User: The target is a TrmB family transcriptional regulator from Halanaeroarchaeum, possibly a single domain of it. Where does this 87-residue minibinder sit on it?

Target: MEPSIRTFGYPPMSPGQLLEKVFDLSGEEERLYEWMLTQEEPIIPDDVVEFLGCSSSSAYRYIDTLENRGLIVEKAVYRSKQLRSGYVATPPEEVSDALEDWIDRRYELCQEAIENRTFANEIECNAD

Starting binder: SAEIADVRRRSQEVAANIAGTSNRELMSLADALYRAAKRQNRLYFDALRRGASPEEIQRNLDDLIEALQLLQNHVDLLEDYNRRAAQ

Predicted structure:
């Protein structure tokens, strides 16, 4: 099994999508995300080629994967005096905040489900 | 972590006998799962920001994943119980 550091993704997703997509990154995709967190300016695919030593097509594929999972977002950047489509890592605090909302909602669902069970039980007892 | 191991064990016990589990215990476990998930979310992302060791980051990530899975499983279990009881 290839070692990889799974990185938590973006909200809001269904629970199945969240667990499957966010925590199943390849080692190269994880390295890219962590490296992008250290970058002060948006990166372009050429930067990914240089960083990972991969083909251009691989760089686009890695970027597409991270973007689809919400770990990076498109942001304009100047390169060689041209405005280009670049990418920035989604700040960890934004990902963490969105996950907190997901957790809060699940807790609310637990409360609602247990309350529904309790309410039904109380109605039965009081109807005696 | 010890917290994750505790909620894992309790979740297994509830899943094995939800009908015999009181609402008080179901709520107590929901509270514990909620706190565990919130704590692991903070620990993992704090470790990322600090540039913690790969071992610490991986351990926190594994615990976060499990905490989220256990919380979702508890939701699913409760909703399935209620759905079956309404039939």
């Amino acid at each position: 099994m290839e070692p990889s550091i799974r990185t938590f993704g973006y909200p809001p997703m269904s629970p199945g999508q969240l667990l499957e997509k966010v925590f199943d990154l390849s080692g190269e995709e994880e390295r890219l995300y962590e490296w992008m967190l250290t970058q002060e300016e948006p990166i372009i695919p050429d930067d990914v080629v240089e960083f990972l030593g991969c083909s251009s097509s691989s760089a686009y594929r890695y970027i597409d994967t991270l973007e689809n999972r919400g770990l990076i977002v498109e942001k304009a950047v100047y390169r060689s005096k041209q405005l280009r489509s670049g990418y920035v890592a989604t700040p960890p605090e934004e990902v963490s905040d969105a996950l907190e909302d997901w957790i809060d909602r699940r807790y609310e669902l637990c409360q609602e489900a247990i309350e529904n069970r309790t309410f039904a039980n109380e109605i039965e007892c009081n109807a005696d | 972590s010890a917290e994750i191991a505790d909620v894992r064990r309790r979740s297994q016990e509830v899943a094995a006998n939800i009908a015999g589990t009181s609402n008080r215990e179901l709520m107590s476990l929901a509270d514990a799962l909620y706190r565990a998930a919130k704590r692991q979310n903070r620990l993992y992302f704090d470790a990322l920001r600090r540039g913690a060791s790969p071992e610490e980051i991986q351990r926190n990530l594994d615990d976060l994943i499990e905490a989220l899975q256990l919380l979702q499983n508890h939701v699913d279990l409760l909703e399935d119980y209620n759905r079956r009881a309404a039939q």

Reply: Binder helices 2 and 3 lie along a helical stretch of the target, roughly P92 to R117. All structures and binding outcomes here are computed, not measured. Each candidate is built on and compared with the reference, the best design so far.

User: Is L68→F/L71→I/N82→F a gain or a loss, in your view? In helix 3, the leucines cover target W102, I103 and R106, and N82 hydrogen-bonds to the backbone of target A113.

Reply: Seemingly neither; the prediction is a wash. F68 adds target L99, I71 meets W102 and R106, and F82 rests on I114 and R117. The binder shifts and loses backbone hydrogen bonds, perhaps offsetting the added packing.

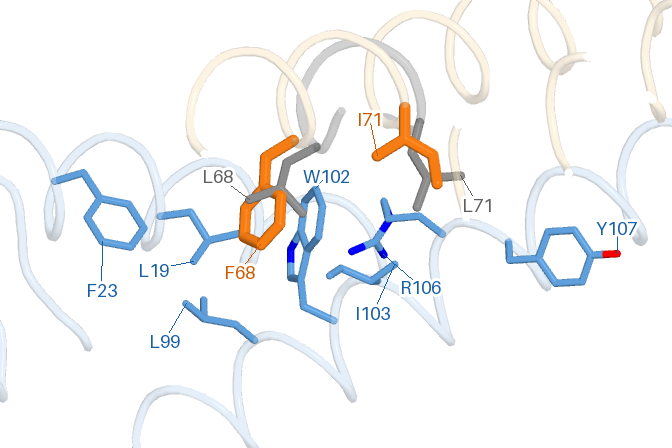
L68→F/L71→I near target W102, I103 and R106, with old side chains gray, new ones orange and target residues blue. Here and below, any dashes link polar atoms that lie close in one sampled model; only those that persist from model to model count as bonds in the text.

User: How would M27→S/L71→F fare? M27, in helix 2, lies against target Y107, Q111 and I114, and L71 against I103 and R106.

Reply: Likely on par with the reference in predicted binding. S27 only grazes target I114, while F71 adds Y107 and C110, so the ring may repay what serine gives up.

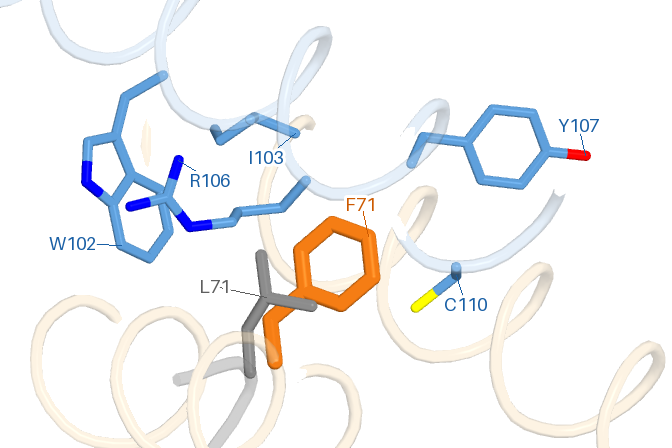
L71→F beside target I103, R106, Y107 and C110.

User: Could L64→D/N82→D weaken the interaction? L64, in helix 3, brushes target L99, and N82 bonds to the A113 backbone.

Reply: Unlikely; it is predicted to stay similar. D64 meets target L18, and D82 touches A113 without the hydrogen bond. Neither original contact seems essential.

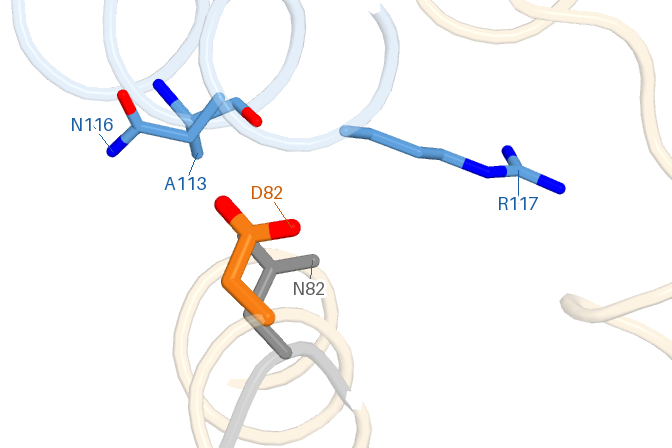
N82→D beside target A113, N116 and R117.

User: Which way does binding move with K38→I/F45→D? In helix 2, K38 touches target E100 and I103 and pairs with D104; F45 contacts target F8, P92, V95 and S96.

Reply: Neither way, as modelled. I38 keeps the packing without the salt bridge, and D45 retains only target P92 and S96. The binder repositions and its R42 pairs with target E100, possibly compensating.

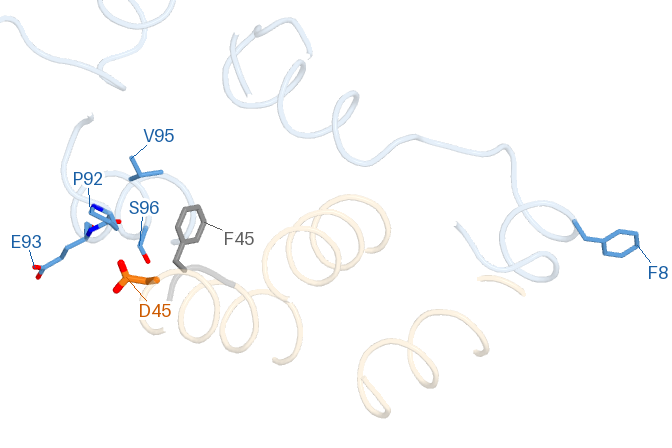
F45→D near target F8, P92, V95 and S96.

User: Quick check on Y34→W/K38→M: gain, loss or wash? Y34, in helix 2, lies on target I103, D104 and Y107, and both old side chains bond to D104.

Reply: A predicted wash. W34 still hydrogen-bonds to target D104, and M38 still covers E100 and I103. The lysine's charge again looks dispensable.

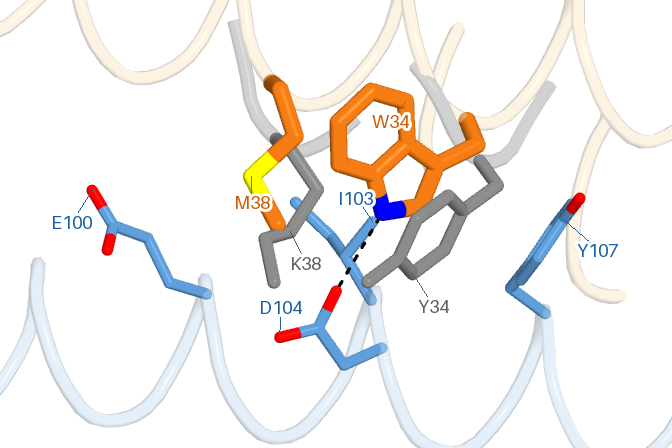
Y34→W/K38→M against target E100, I103, D104 and Y107.

User: Should Q58→H/L61→F be avoided? In helix 3, Q58 skims target R6, and L61 has no lasting partner.

Reply: No, it boosts predicted binding and becomes the reference. H58 hydrogen-bonds to target E30, and F61 rests on L25 and E30. Binder Y44 and L48 also engage target E34. Extending the interface onto this second patch probably explains the gain, though neither mutation is tested alone.

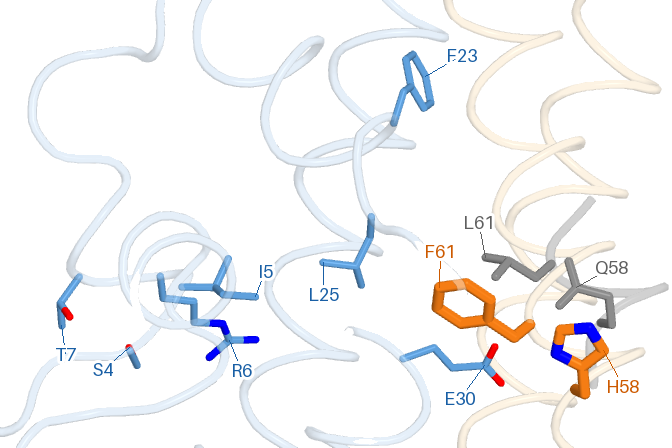
Q58→H/L61→F near target R6, L25 and E30.

User: Would you call F45→Q/L68→W/Y81→D a gain or a loss? F45 now covers target P92, V95, S96 and L99; L68 touches target F23, W102 and I103; and Y81, in helix 3, leans on target R117.

Reply: A loss, by the prediction. W68 trades target F23 for V22, and D81 forms a salt bridge with R117, but Q45 keeps only S96. The binder shifts and releases target E34. Losing that grip and the nonpolar cover from position 45 may outweigh the new charge pair.

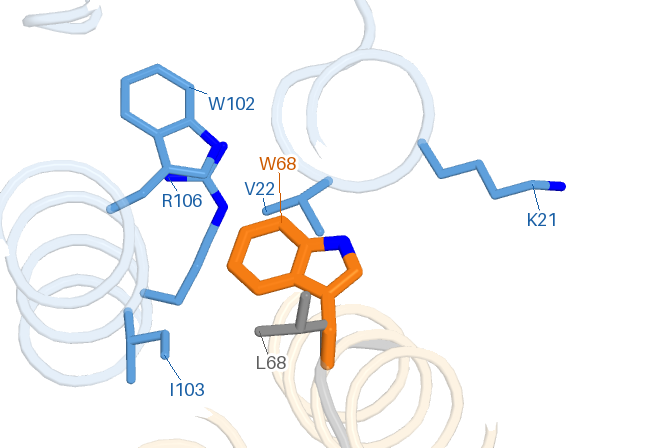
L68→W near target V22, W102 and I103, with the old binder laid onto the new pose.

User: Were the binder to carry L68→Y/H74→W/V75→F, how would it fare? Along helix 3, L68 meets target F23, W102 and I103, H74 grazes C110, and V75 touches R106 and L109.

Reply: It is predicted to fare worse than the reference. Y68 gains target L19 but loses I103. W74 and F75 both reach target C110, which binder A30 no longer touches. Three larger rings may crowd this face.

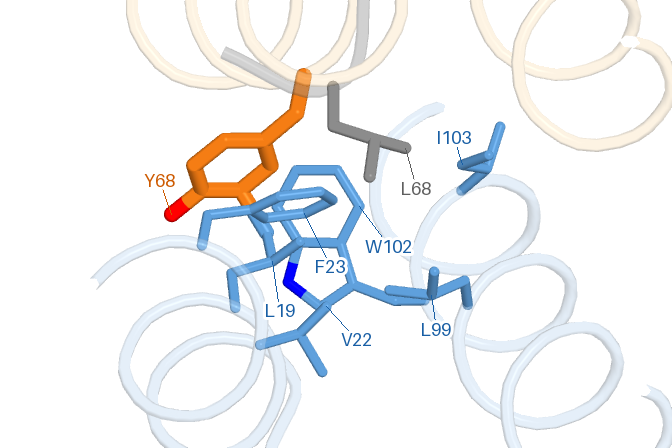
L68→Y among target L19, F23, W102 and I103.

User: Could F61→L/Q69→W weaken binding? F61 sits on target L25 and E30, and Q69, also in helix 3, on target F23.

Reply: Yes, weaker binding is expected. L61 finds no steady partner, W69 only brushes target F8, and the hydrogen bonds to target E30 and E34 disappear. The ring at 61 may brace the second patch, although Q69→W could share the blame.

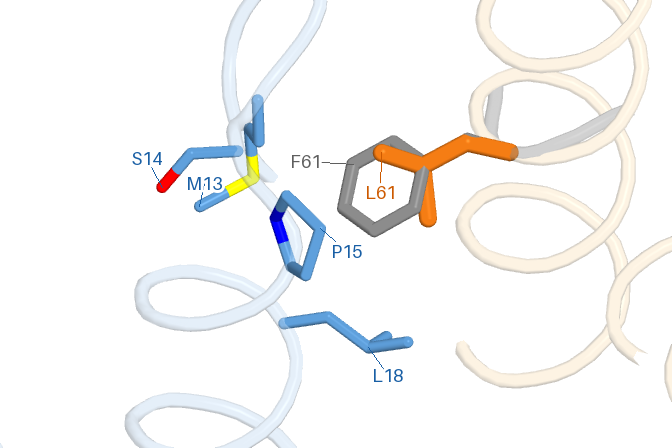
F61→L near target M13, P15 and L18, with the old binder laid onto the new pose.

User: What direction does D31→I/A37→V/L48→V take? In helix 2, D31 hydrogen-bonds to target Y107, A37 touches I103, and L48 spans target E34 and L37.

Reply: Downward: computed binding deteriorates. I31 touches target Y107 but cannot bond to its hydroxyl, V37 keeps I103, and the shorter V48 misses E34. Either lost interaction could be responsible.

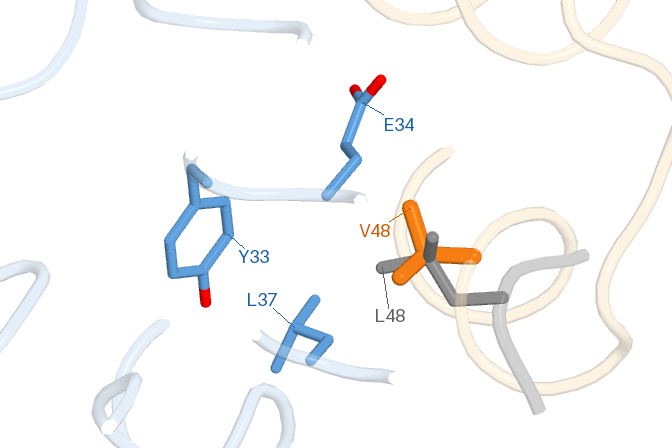
L48→V beside target Y33, E34 and L37.

User: Gain, loss or wash for I65→A/L68→I/L71→A? In helix 3, I65 skims target V22 and F23, L68 meets F23, W102 and I103, and L71 meets I103 and R106.

Reply: A wash in the model. A65 touches target F23, I68 swaps I103 for L99, and A71 loses contact. Binder Y34 moves from target D104 to R106, perhaps filling in for the missing leucine.

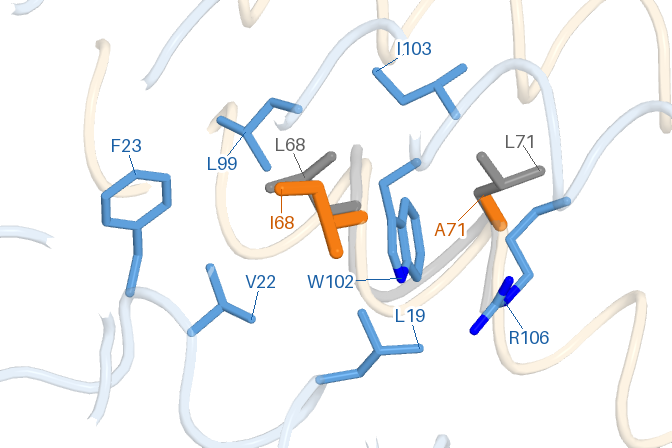
L68→I/L71→A near target F23, L99, W102 and R106.

User: Should I avoid A37→R/K38→R? Both old residues touch target I103, and K38 pairs with E100 and D104.

Reply: Yes, predicted binding drops sharply. R38 keeps both salt bridges, and R37 lies against target W102 and I103, but the binder shifts and loses target E34 and P92. A long, charged side chain probably fits poorly in alanine's nonpolar spot.

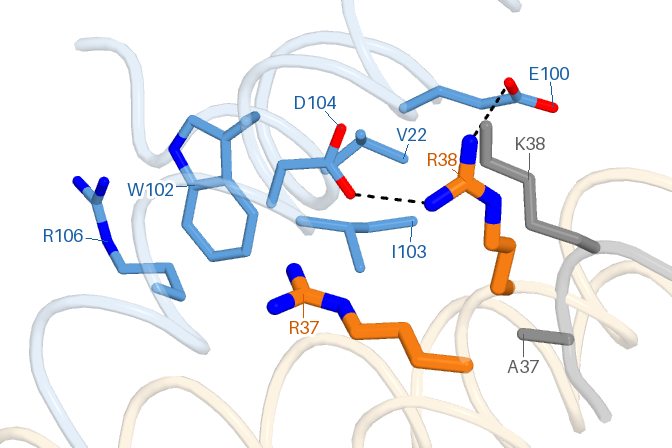
A37→R/K38→R near target E100, W102, I103 and D104.

User: Do you see N41→H/Y44→W as a gain or a loss? In helix 2, N41 hydrogen-bonds to target S96 and touches L99, while Y44 bonds to target E34.

Reply: Seemingly a loss, as computed. H41 keeps those contacts and adds target E100 and I103, but W44 merely brushes L99. Target E34 is released and binder F45 loses some packing, which plausibly outweighs histidine's additions.

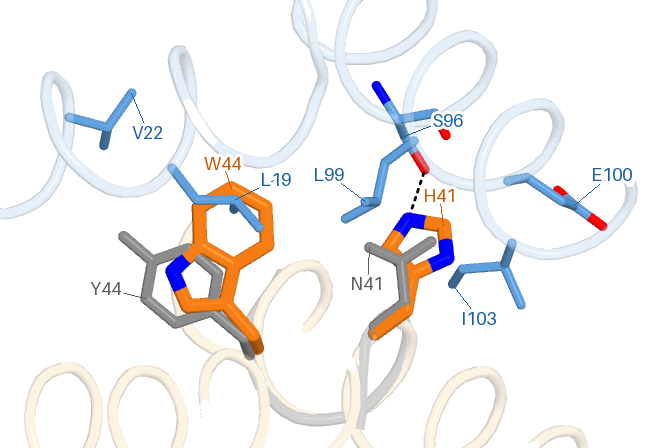
N41→H/Y44→W near target S96, L99 and E100, with the old binder laid onto the new pose.

User: How would Y44→L/I65→W/L68→I compare? Y44 bonds to target E34, I65 grazes V22 and F23, and L68 contacts F23, W102 and I103.

Reply: It is expected to bind worse than the reference. In a shifted pose, L44 skims target L18, W65 has no stable contact, and I68 keeps only W102. Contacts with target E30 and E34 are lost. Since L68→I is tolerated in an earlier candidate, the other mutations are likelier causes.

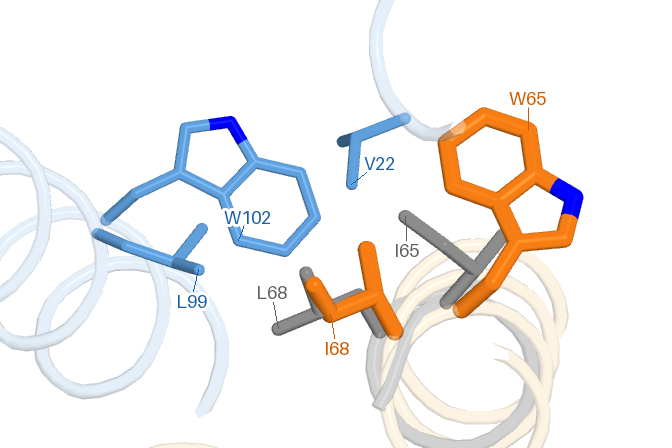
I65→W/L68→I near target V22, L99 and W102, with the old binder laid onto the new pose.

User: Might N23→I/K38→R weaken the interaction? N23, in helix 2, touches target I114 and hydrogen-bonds to R117 and T118; K38 pairs with target E100 and D104.

Reply: Unlikely; modelled binding stays similar. I23 lies against target I114 and R117, perhaps replacing hydrogen bonds with packing, and R38 keeps the D104 bridge. This tolerance points to A37→R as the main problem in the double-arginine candidate.

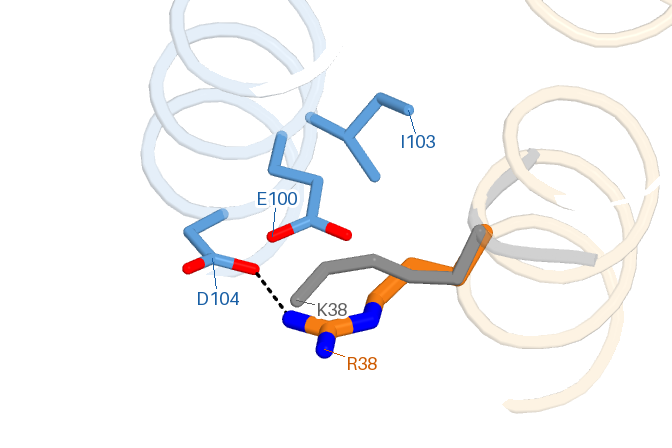
K38→R beside target E100, I103 and D104.

User: Which direction for A15→R/M27→Q/I65→M? A15, in helix 1, has no regular partner; M27 covers target Y107, Q111 and I114; I65 skims target V22 and F23.

Reply: Upward: predicted binding improves, making this the reference. Q27 hydrogen-bonds to target Y107 while keeping I114, and M65 settles on F23. R15 makes no steady contact. An amide suits tyrosine's hydroxyl and flexible methionine suits an aromatic ring, so either may help, but their effects are not separated.

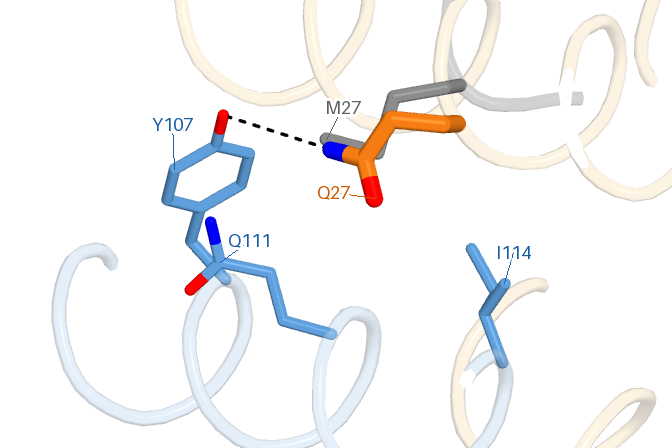
M27→Q beside target Y107, Q111 and I114.

User: Quick check on R24→E/Y44→F: gain, loss or wash? R24, in helix 2, grazes target N126, and Y44 both touches and bonds to target E34.

Reply: A large predicted loss. Neither new residue holds the target, and binder L48, I57 and H58 lose their contacts with target E34 or E30. Tyrosine's hydroxyl probably helps secure that patch, though the charge reversal at 24 may contribute.

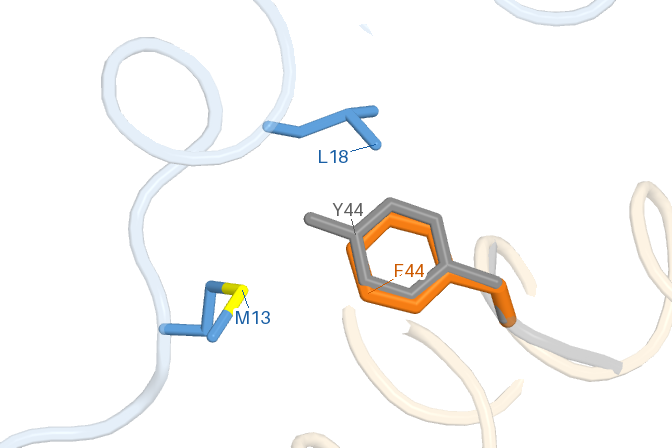
Y44→F near target M13 and L18, with the old binder laid onto the new pose.

User: Is A30→R/F61→L one to avoid? A30, in helix 2, sits against target Y107 and C110, and F61 against target L25 and E30.

Reply: Yes, computed binding falls steeply. R30 keeps alanine's contacts and hydrogen-bonds to target Y107, but L61 only brushes M13, and the binder shifts off E34. This echoes the earlier loss involving F61→L, and arginine's bulk may add to it.

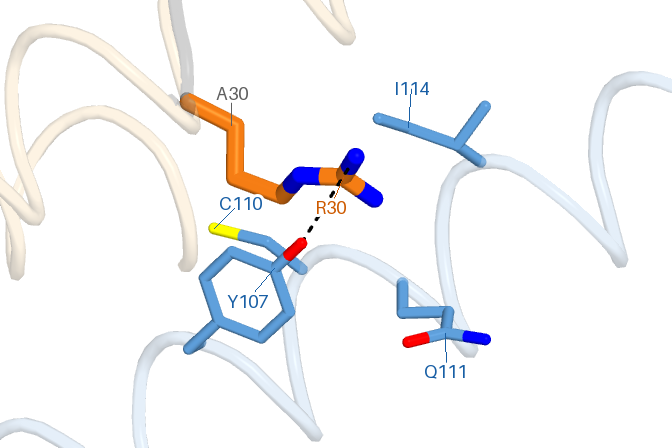
A30→R near target Y107 and C110, with the old binder laid onto the new pose.

User: Which design is best overall?

Reply: The one carrying A15→R/M27→Q/Q58→H/L61→F/I65→M. It is predicted to bind far better than the start, with a confidently modelled interface.

Final binder: SAEIADVRRRSQEVRANIAGTSNRELQSLADALYRAAKRQNRLYFDALRRGASPEEIHRNFDDLMEALQLLQNHVDLLEDYNRRAAQ

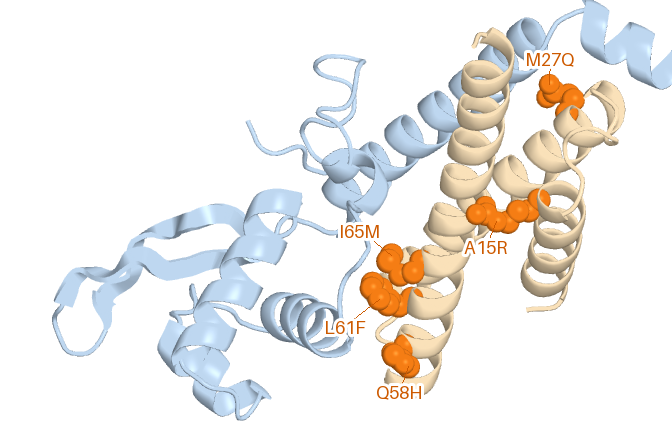
The final complex, with the target pale blue, the binder pale orange and side chains that differ from the start as orange spheres.

User: What does this target want from a binder?

Reply: The predictions favor covering two patches. Along the main helical stretch, nonpolar binder residues L26, A30, A37, F45, L68, V75 and L78 cover the target from P92 to R117. Polar partners accompany them: binder N41 for target S96, Y34 for D104, Q27 and D31 for Y107, and the backbone of the loop before helix 2 for R117.

At the second patch, they favor binder Y44 and L48 against target E34, a hydrogen-bonding H58 for target E30, an aromatic F61 on target L25, and a flexible M65 on target F23. Every candidate that replaces Y44 or F61 fares worse, although always alongside other mutations.

Binder positions 38, 71 and 82 appear forgiving. The predictions argue against arginine at the small positions 30 and 37, several bulky rings added together on helix 3, and new contacts that come at the cost of the hold on target E30 and E34.